# Reading a nanobody interface with Cerberus

The target is the CTCK domain of Cerberus from Xenopus tropicalis.

Target sequence: CKTLPFTQNIVHENCDRMVIQNNLCFGKCISLHVPNQQDRRNTCAHCLPSKFTLNHLALNCTGSNNVVKVVMMVEECACEAHKNN

Starting nanobody, numbered sequentially along the chain: QVQLVESGGGLVRPGGSLRLSCAASGSTFYLALMGWYRQAPGKQRELVARIIMGGEIKYADSVKGRFTISRDNAKNAVYLQMNSLKPEDTAVYYCNAADMFDLSQHYWGQGTQVTVSS

All structures and binding changes here are computed predictions, and none is confirmed by measurement.

## CDR3 and the target's strands

Problem 1. Do M100→Q and Q105→E together cost any predicted binding?

Solution. No, the design gains predicted binding and becomes the running best. Binder Q100 keeps methionine's packing and backbone hydrogen bond with target M72 but gives up target L24. Binder E105 forms a salt bridge with target K69, where glutamine had no lasting partner.

Elsewhere, binder F101 picks up target L24 and a backbone hydrogen bond to Q8, binder Y30 lets go of target L24 and C25, and binder N73 loses its hydrogen bond to target E80. The new charge pair may explain the gain, but neither mutation is tested alone.

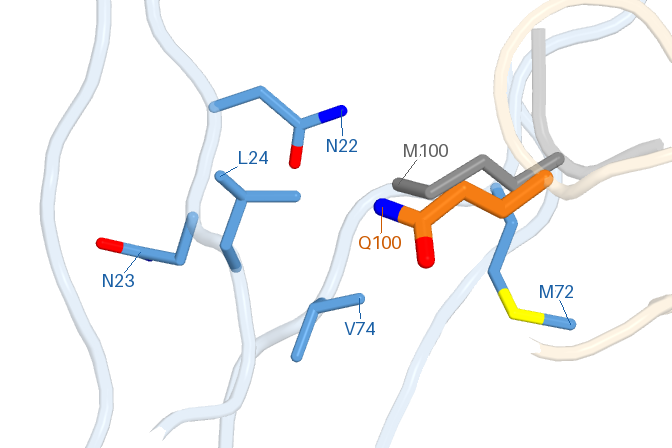
M100→Q near target L24, M72 and V74, with the old side chain gray, the new one orange and target residues blue. These views use one predicted model apiece and draw its polar contacts as dashes; only those that persist from model to model count as bonds in the text.

Problem 2. Does the Q100→L variant lose or gain predicted affinity relative to the running best?

Solution. It loses a great deal of predicted affinity, so Q100 stays. Glutamine lies against target M72 and pairs with its backbone, whereas the leucine variant cannot be placed reliably. Hydrophobicity alone is an unlikely cause, since methionine fits here. Leucine's branched shape may be the difficulty.

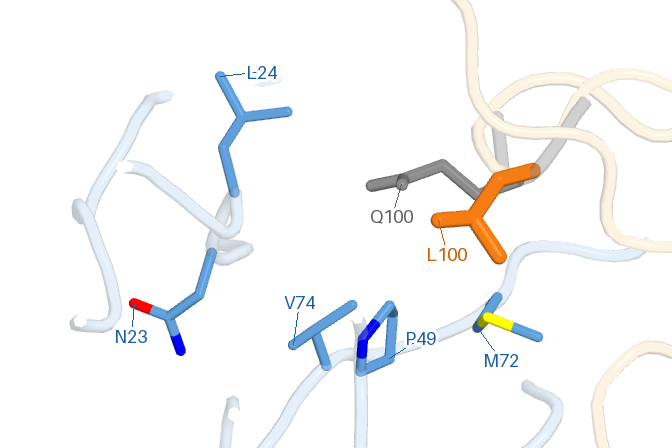
Q100→L overlaid on the earlier pose, near target L24, P49 and M72.

Problem 3. Is Q100→I expected to make the binder stickier?

Solution. No, it is predicted to be far less sticky and is dropped. No dependable bound structure replaces the one with Q100 against target M72. Isoleucine branches right beside the main chain, strengthening the inference that this spot needs a slender, flexible residue.

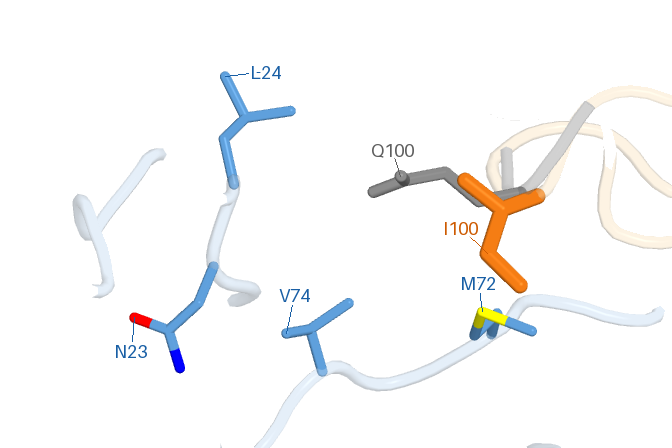
Q100→I overlaid on the earlier pose, near target N23, L24 and M72.

Problem 4. Is F101→Y with L103→M harmful or helpful to the modelled complex?

Solution. The pair is predicted to be very harmful, and neither mutation is kept. In the running best, F101 rests on target F6 and L24, and L103 on target V70 and V71. The variant finds no convincing placement. An added hydroxyl or a longer chain might fit these nonpolar patches poorly, but the effects cannot be separated.

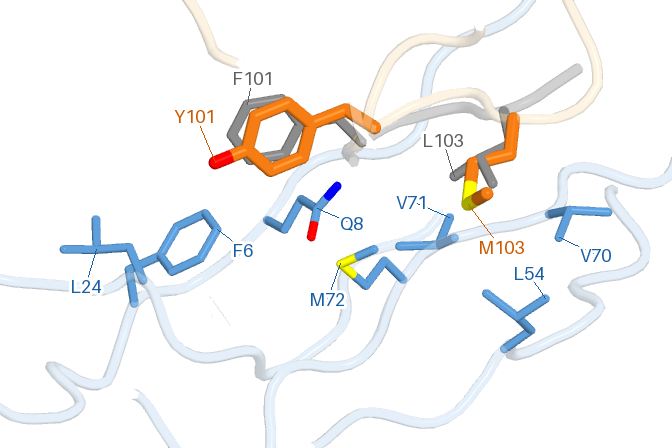
F101→Y and L103→M with target F6, Q8, L24, V70 and V71.

Problem 5. How does D102→E alter the way the binder recognises the target?

Solution. Predicted recognition worsens sharply, so D102 remains. The aspartate sits against target K69 in a salt bridge, while the glutamate variant's position on the target is uncertain. The charge is the same, which suggests that even one extra methylene upsets the local geometry.

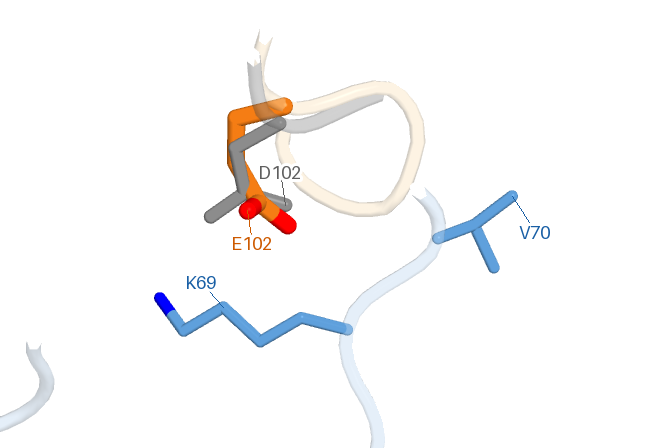
D102→E beside target K69 and V70.

Problem 6. Pick the word for predicted binding with Y30→K and L103→Q: stronger or weaker?

Solution. Much weaker in the prediction, and both are discarded. Beforehand, binder Y30 in CDR1 touches target L48 and P49, and binder L103 covers target V70 and V71. Afterwards, no trustworthy complex emerges. Each mutation puts a more polar group against nonpolar surface, so either could be responsible.

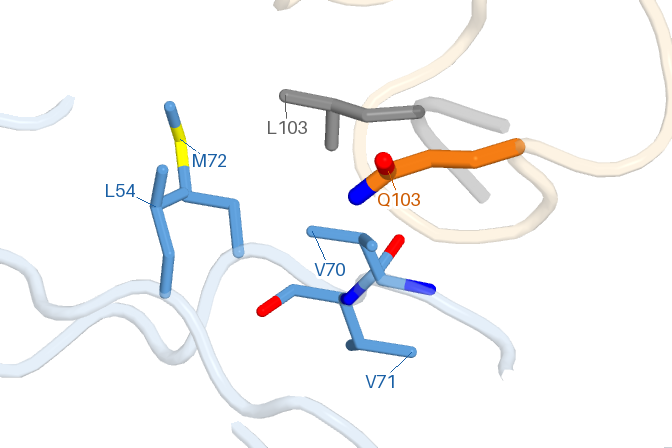
L103→Q overlaid on the earlier pose, near target L54, V70 and V71.

Problem 7. Do F101→L and E105→Y cost anything in predicted binding?

Solution. Yes, the predicted loss is large, and the running best stands. The binder gives up both the aromatic ring on target F6 and L24 and the acid paired with target K69. The variant's docking is too uncertain to show new contacts, and either removal might account for the loss.

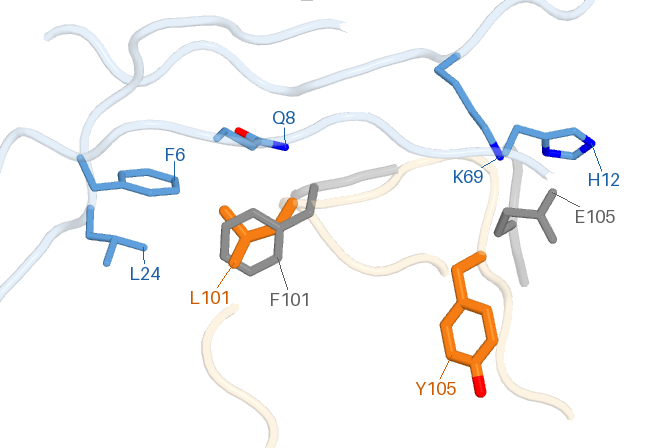
F101→L and E105→Y overlaid on the earlier pose, with target F6, L24 and K69.

Problem 8. Relative to the running best, is S104→T expected to lose or gain affinity?

Solution. It gains predicted affinity and is carried forward. Serine only grazes target V68, K69 and V70, whereas threonine settles against K69 and V70. Its added methyl group probably fills a little space while the hydroxyl is preserved. The gain comes despite a lost hydrogen bond between binder framework residue D72 and target H82.

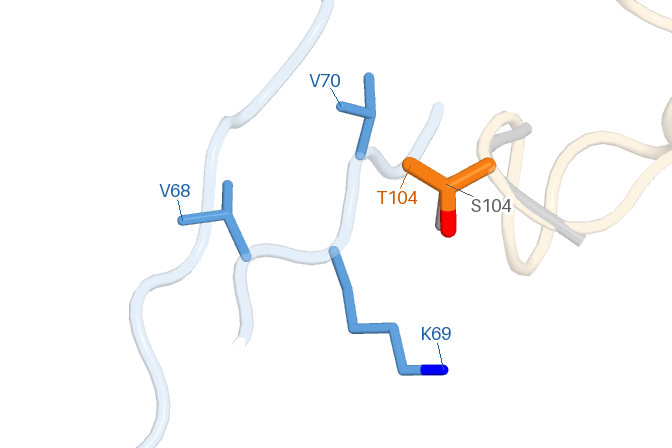
S104→T beside target V68, K69 and V70.

Problem 9. Do Q100→W and L103→M make the modelled binder stickier?

Solution. No, it is computed to be far less sticky, and neither is adopted. Binder Q100 hydrogen-bonds to the backbone of target N23 and M72, and binder L103 lies on target V70 and V71. The variant has no credible bound arrangement. Tryptophan may be too bulky, although L103→M also appears in trial 4 and could contribute to both losses.

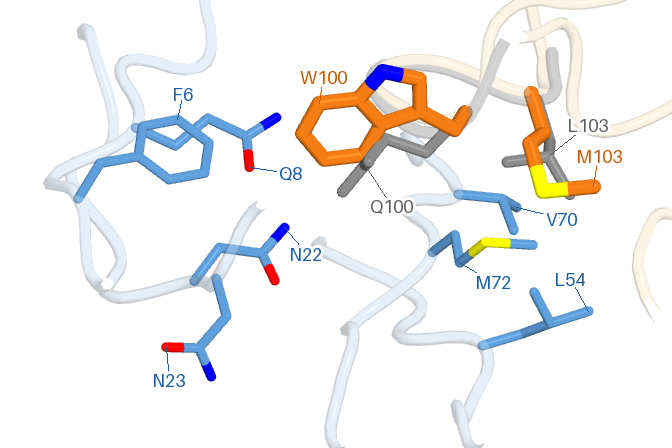
Q100→W and L103→M with target N23, L54, V70 and M72.

## CDR2 and its neighbouring loops

Problem 10. Are G54→R, G55→S and D99→T together harmful or helpful to the complex?

Solution. They are predicted to help, and all three join the running best. Binder G54 only brushes target F52, but arginine reaches target E80 to form a salt bridge. Neighbouring binder M53 also gains packing against target M72. Binder positions 55 and 99 make no lasting target contact before or after. The bridge is the most visible explanation, though the other mutations could influence loop shape.

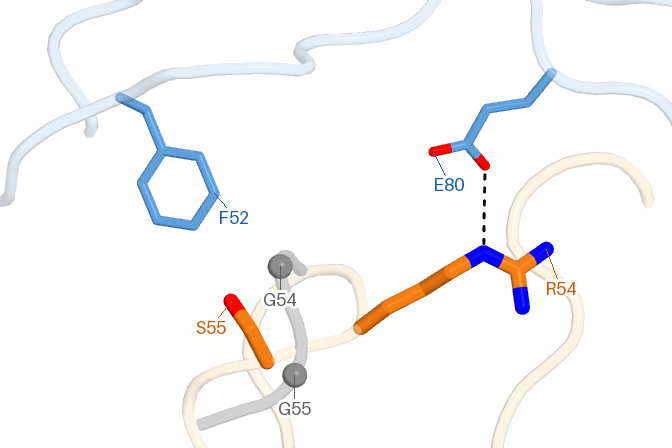
G54→R and G55→S near target F52 and E80.

Problem 11. What does F29→E do to recognition of the target?

Solution. Predicted recognition improves, so E29 is kept. This CDR1 phenylalanine makes only glancing contact with target L24, and glutamate has no steady partner at all. The contacts do not explain the gain.

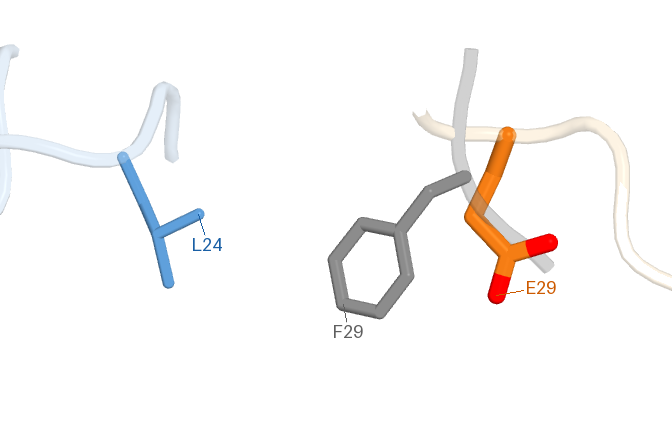
F29→E near target L24.

Problem 12. Is predicted binding stronger or weaker with R54→G and E56→I?

Solution. Neither: it is predicted to be about equal, and the running best is unchanged. Glycine forfeits the packing and salt bridge with target E80, while I56 leans on target F52 as E56 does. Either the bridge contributes little, or a nonpolar neighbour for that aromatic ring makes up for its loss.

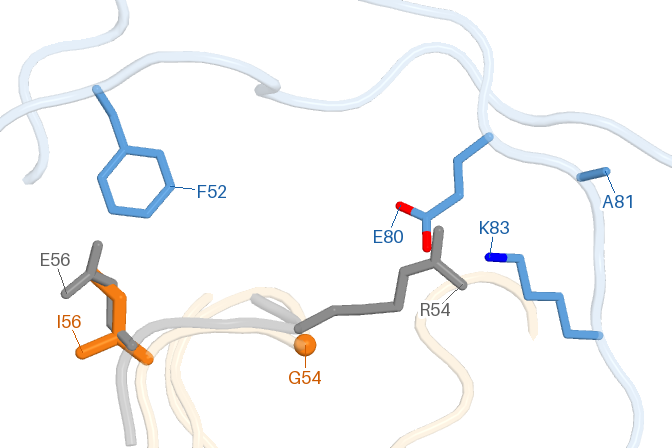
R54→G and E56→I with target F52, E80, A81 and K83.

Problem 13. Is there a predicted cost in binding for E56→D with Q100→M?

Solution. No, predicted binding holds, though the running best keeps E56 and Q100. The shorter D56 slips off target F52 and only skims target L54. Binder M100 preserves the packing and backbone bond with target M72 and adds L24 and V74. These effects may offset each other. Methionine appears acceptable here, which cautions against crediting glutamine alone for trial 1.

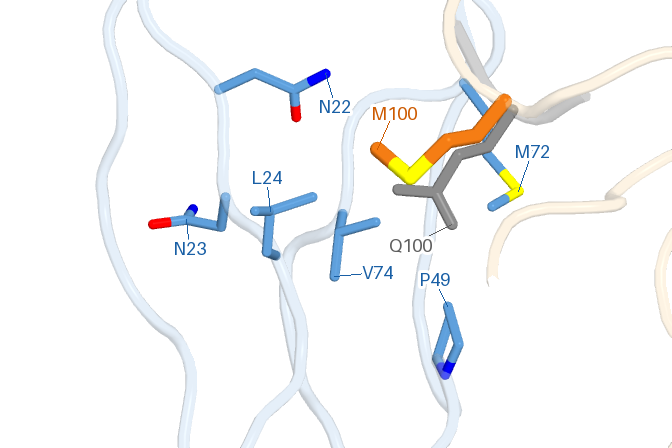
Q100→M among target L24, M72 and V74.

Problem 14. Does the variant with I52→F and R54→E lose or gain predicted affinity?

Solution. It loses predicted affinity and is set aside. The binder's new phenylalanine keeps isoleucine's contact with target F52 and adds M72. Binder E54 lies against target L48, and the bridge to target E80 is gone.

The whole binder shifts: its Y30 moves from target L24 to L48, its A32 leaves target M72, and its E56 leaves target F52. Since trial 12 tolerates losing the bridge, charge repulsion or the larger ring seems a likelier cause.

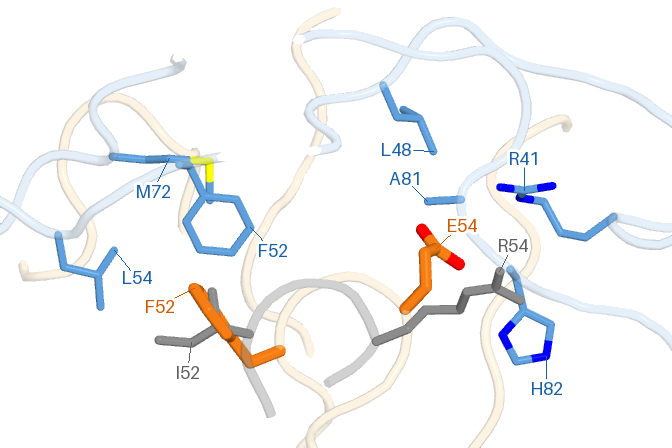
R54→E and I52→F with target L48, F52 and M72.

## The loops around target K69 to M72

Problem 15. Is the binder expected to be stickier with T104→E?

Solution. No, it is predicted to be less sticky, so T104 stays. Threonine nestles against target K69 and V70, while glutamate retains only V70 and forms no salt bridge with the lysine. A compact fit seems to matter more here than a nearby opposite charge.

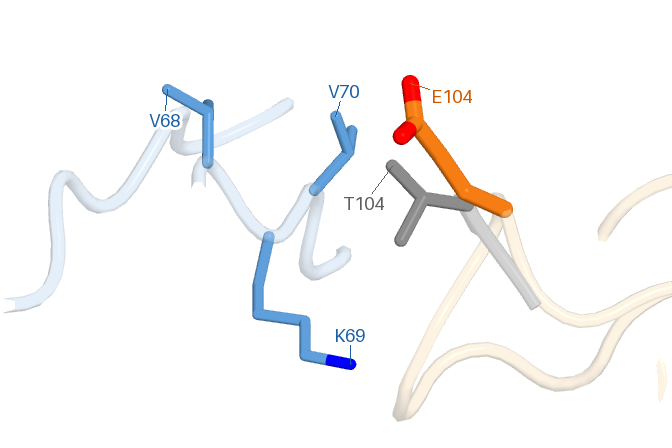
T104→E beside target V68, K69 and V70.

Problem 16. Do M53→W and D102→V harm or help the modelled complex?

Solution. They are predicted to harm it greatly and are not kept. At binder position 53, tryptophan holds on to target P49 and M72 but trades F52 for L48. Binder V102 still touches target K69 but cannot form aspartate's salt bridge.

Nearby, binder L103 swaps target V71 for L54, and binder T104 gains a hydrogen bond to the backbone of target V70. The lost charge pair is a plausible cause, given this position's sensitivity in trial 5, but tryptophan may share the blame.

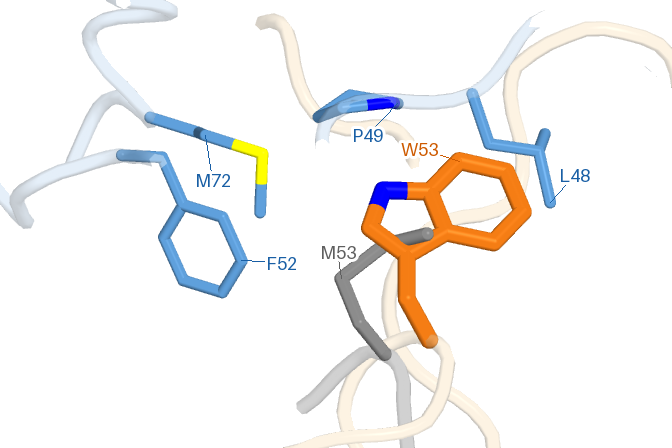
M53→W among target L48, P49, F52 and M72.

Problem 17. How do A32→M and Q100→W change recognition of the target?

Solution. Predicted recognition becomes far worse, and the running best stands. Binder A32 in CDR1 and Q100 in CDR3 both touch target M72, and with both enlarged, no reliable binding mode is found. Crowding around that methionine is a reasonable inference, though neither mutation is isolated.

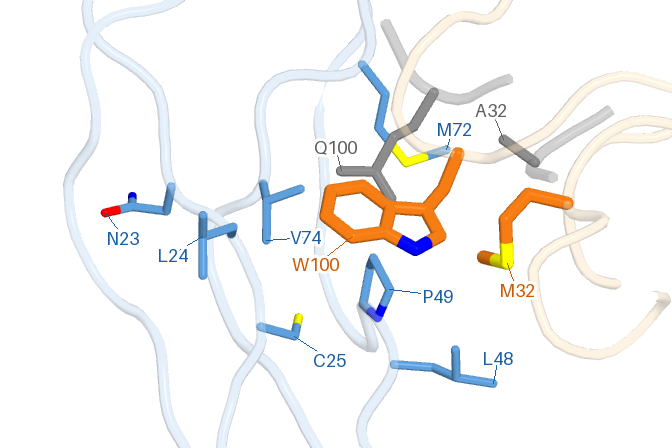
Q100→W and A32→M with target L24, P49, M72 and V74.

Problem 18. Which word fits the T104→N variant's predicted binding: stronger or weaker?

Solution. Weaker, by prediction, so threonine is retained. Asparagine keeps contact with target V70 and adds a hydrogen bond to the backbone of V68, but no longer rests on K69. Serine, glutamate and asparagine all lack threonine's firm contact with that lysine, suggesting that this packing is worth more than an added polar bond.

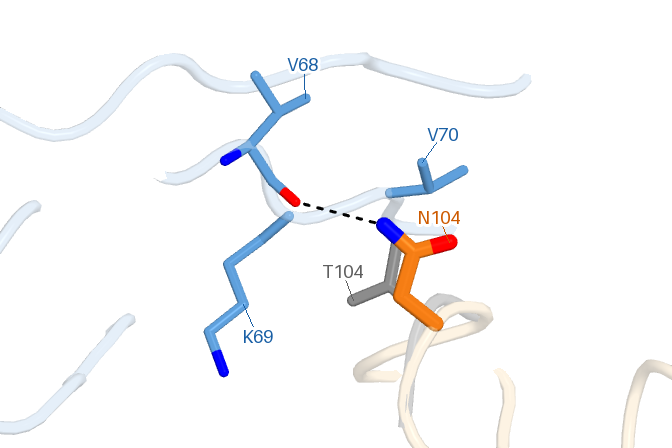
T104→N beside target V68, K69 and V70.

Problem 19. Do A32→E and F101→I cost any predicted binding?

Solution. Yes, much of the predicted binding is lost, and both are rejected. In the running best, A32 meets target M72, while F101 lies on target F6 and L24 and makes a backbone hydrogen bond to Q8. The variant cannot be positioned with confidence. A charge beside methionine, the missing aromatic ring, or both may be responsible.

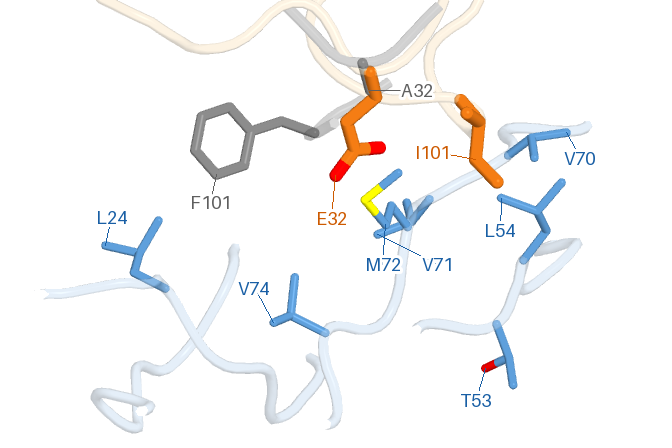
F101→I and A32→E overlaid on the earlier pose, near target L24, V70 and M72.

## The whole interface

The best design overall comes from trial 11. It carries F29→E, G54→R, G55→S, D99→T, M100→Q, S104→T and Q105→E. It is predicted to bind far better than the start, and its interface is modelled with confidence.

Final sequence: QVQLVESGGGLVRPGGSLRLSCAASGSTEYLALMGWYRQAPGKQRELVARIIMRSEIKYADSVKGRFTISRDNAKNAVYLQMNSLKPEDTAVYYCNAATQFDLTEHYWGQGTQVTVSS

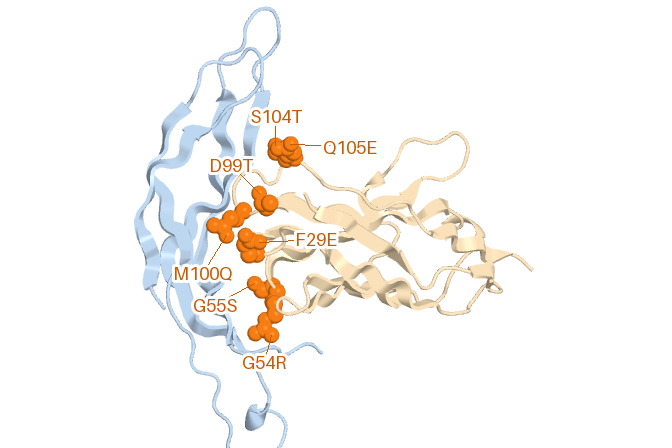
The final complex, with the target pale blue, the binder pale orange and side chains that differ from the start shown as orange spheres.

The predictions favour a CDR3 that hydrogen-bonds through its backbone to target Q8, V70 and M72 and carries closely fitted side chains. Binder position 100 suits unbranched glutamine or methionine. Position 102 suits a short acid, aspartate, paired with target K69, and position 104 suits compact threonine against target K69 and V70. Aromatic F101 on target F6 and L24, and aliphatic L103 on target V70 and V71, also look worth preserving, although they are changed only alongside other mutations.

Around this core, the favoured binder has small A32 against target M72 and nonpolar I52 and M53 over the patch formed by target P49, F52 and M72. Its framework residues 72 to 75 meet target H46, E80 and H82. Binder R54 complements target E80 but may be replaceable, and the bridge from binder E105 to target K69 is absent from the final model.

The predictions argue against branched residues at binder position 100, a longer acid at 102, and longer polar residues at 104. With less certainty, because the evidence comes from paired mutations, they also discourage tryptophan at 53 or 100, enlarging 32 or 52, removing the charge at 102, and placing an acid at 54 near target E80.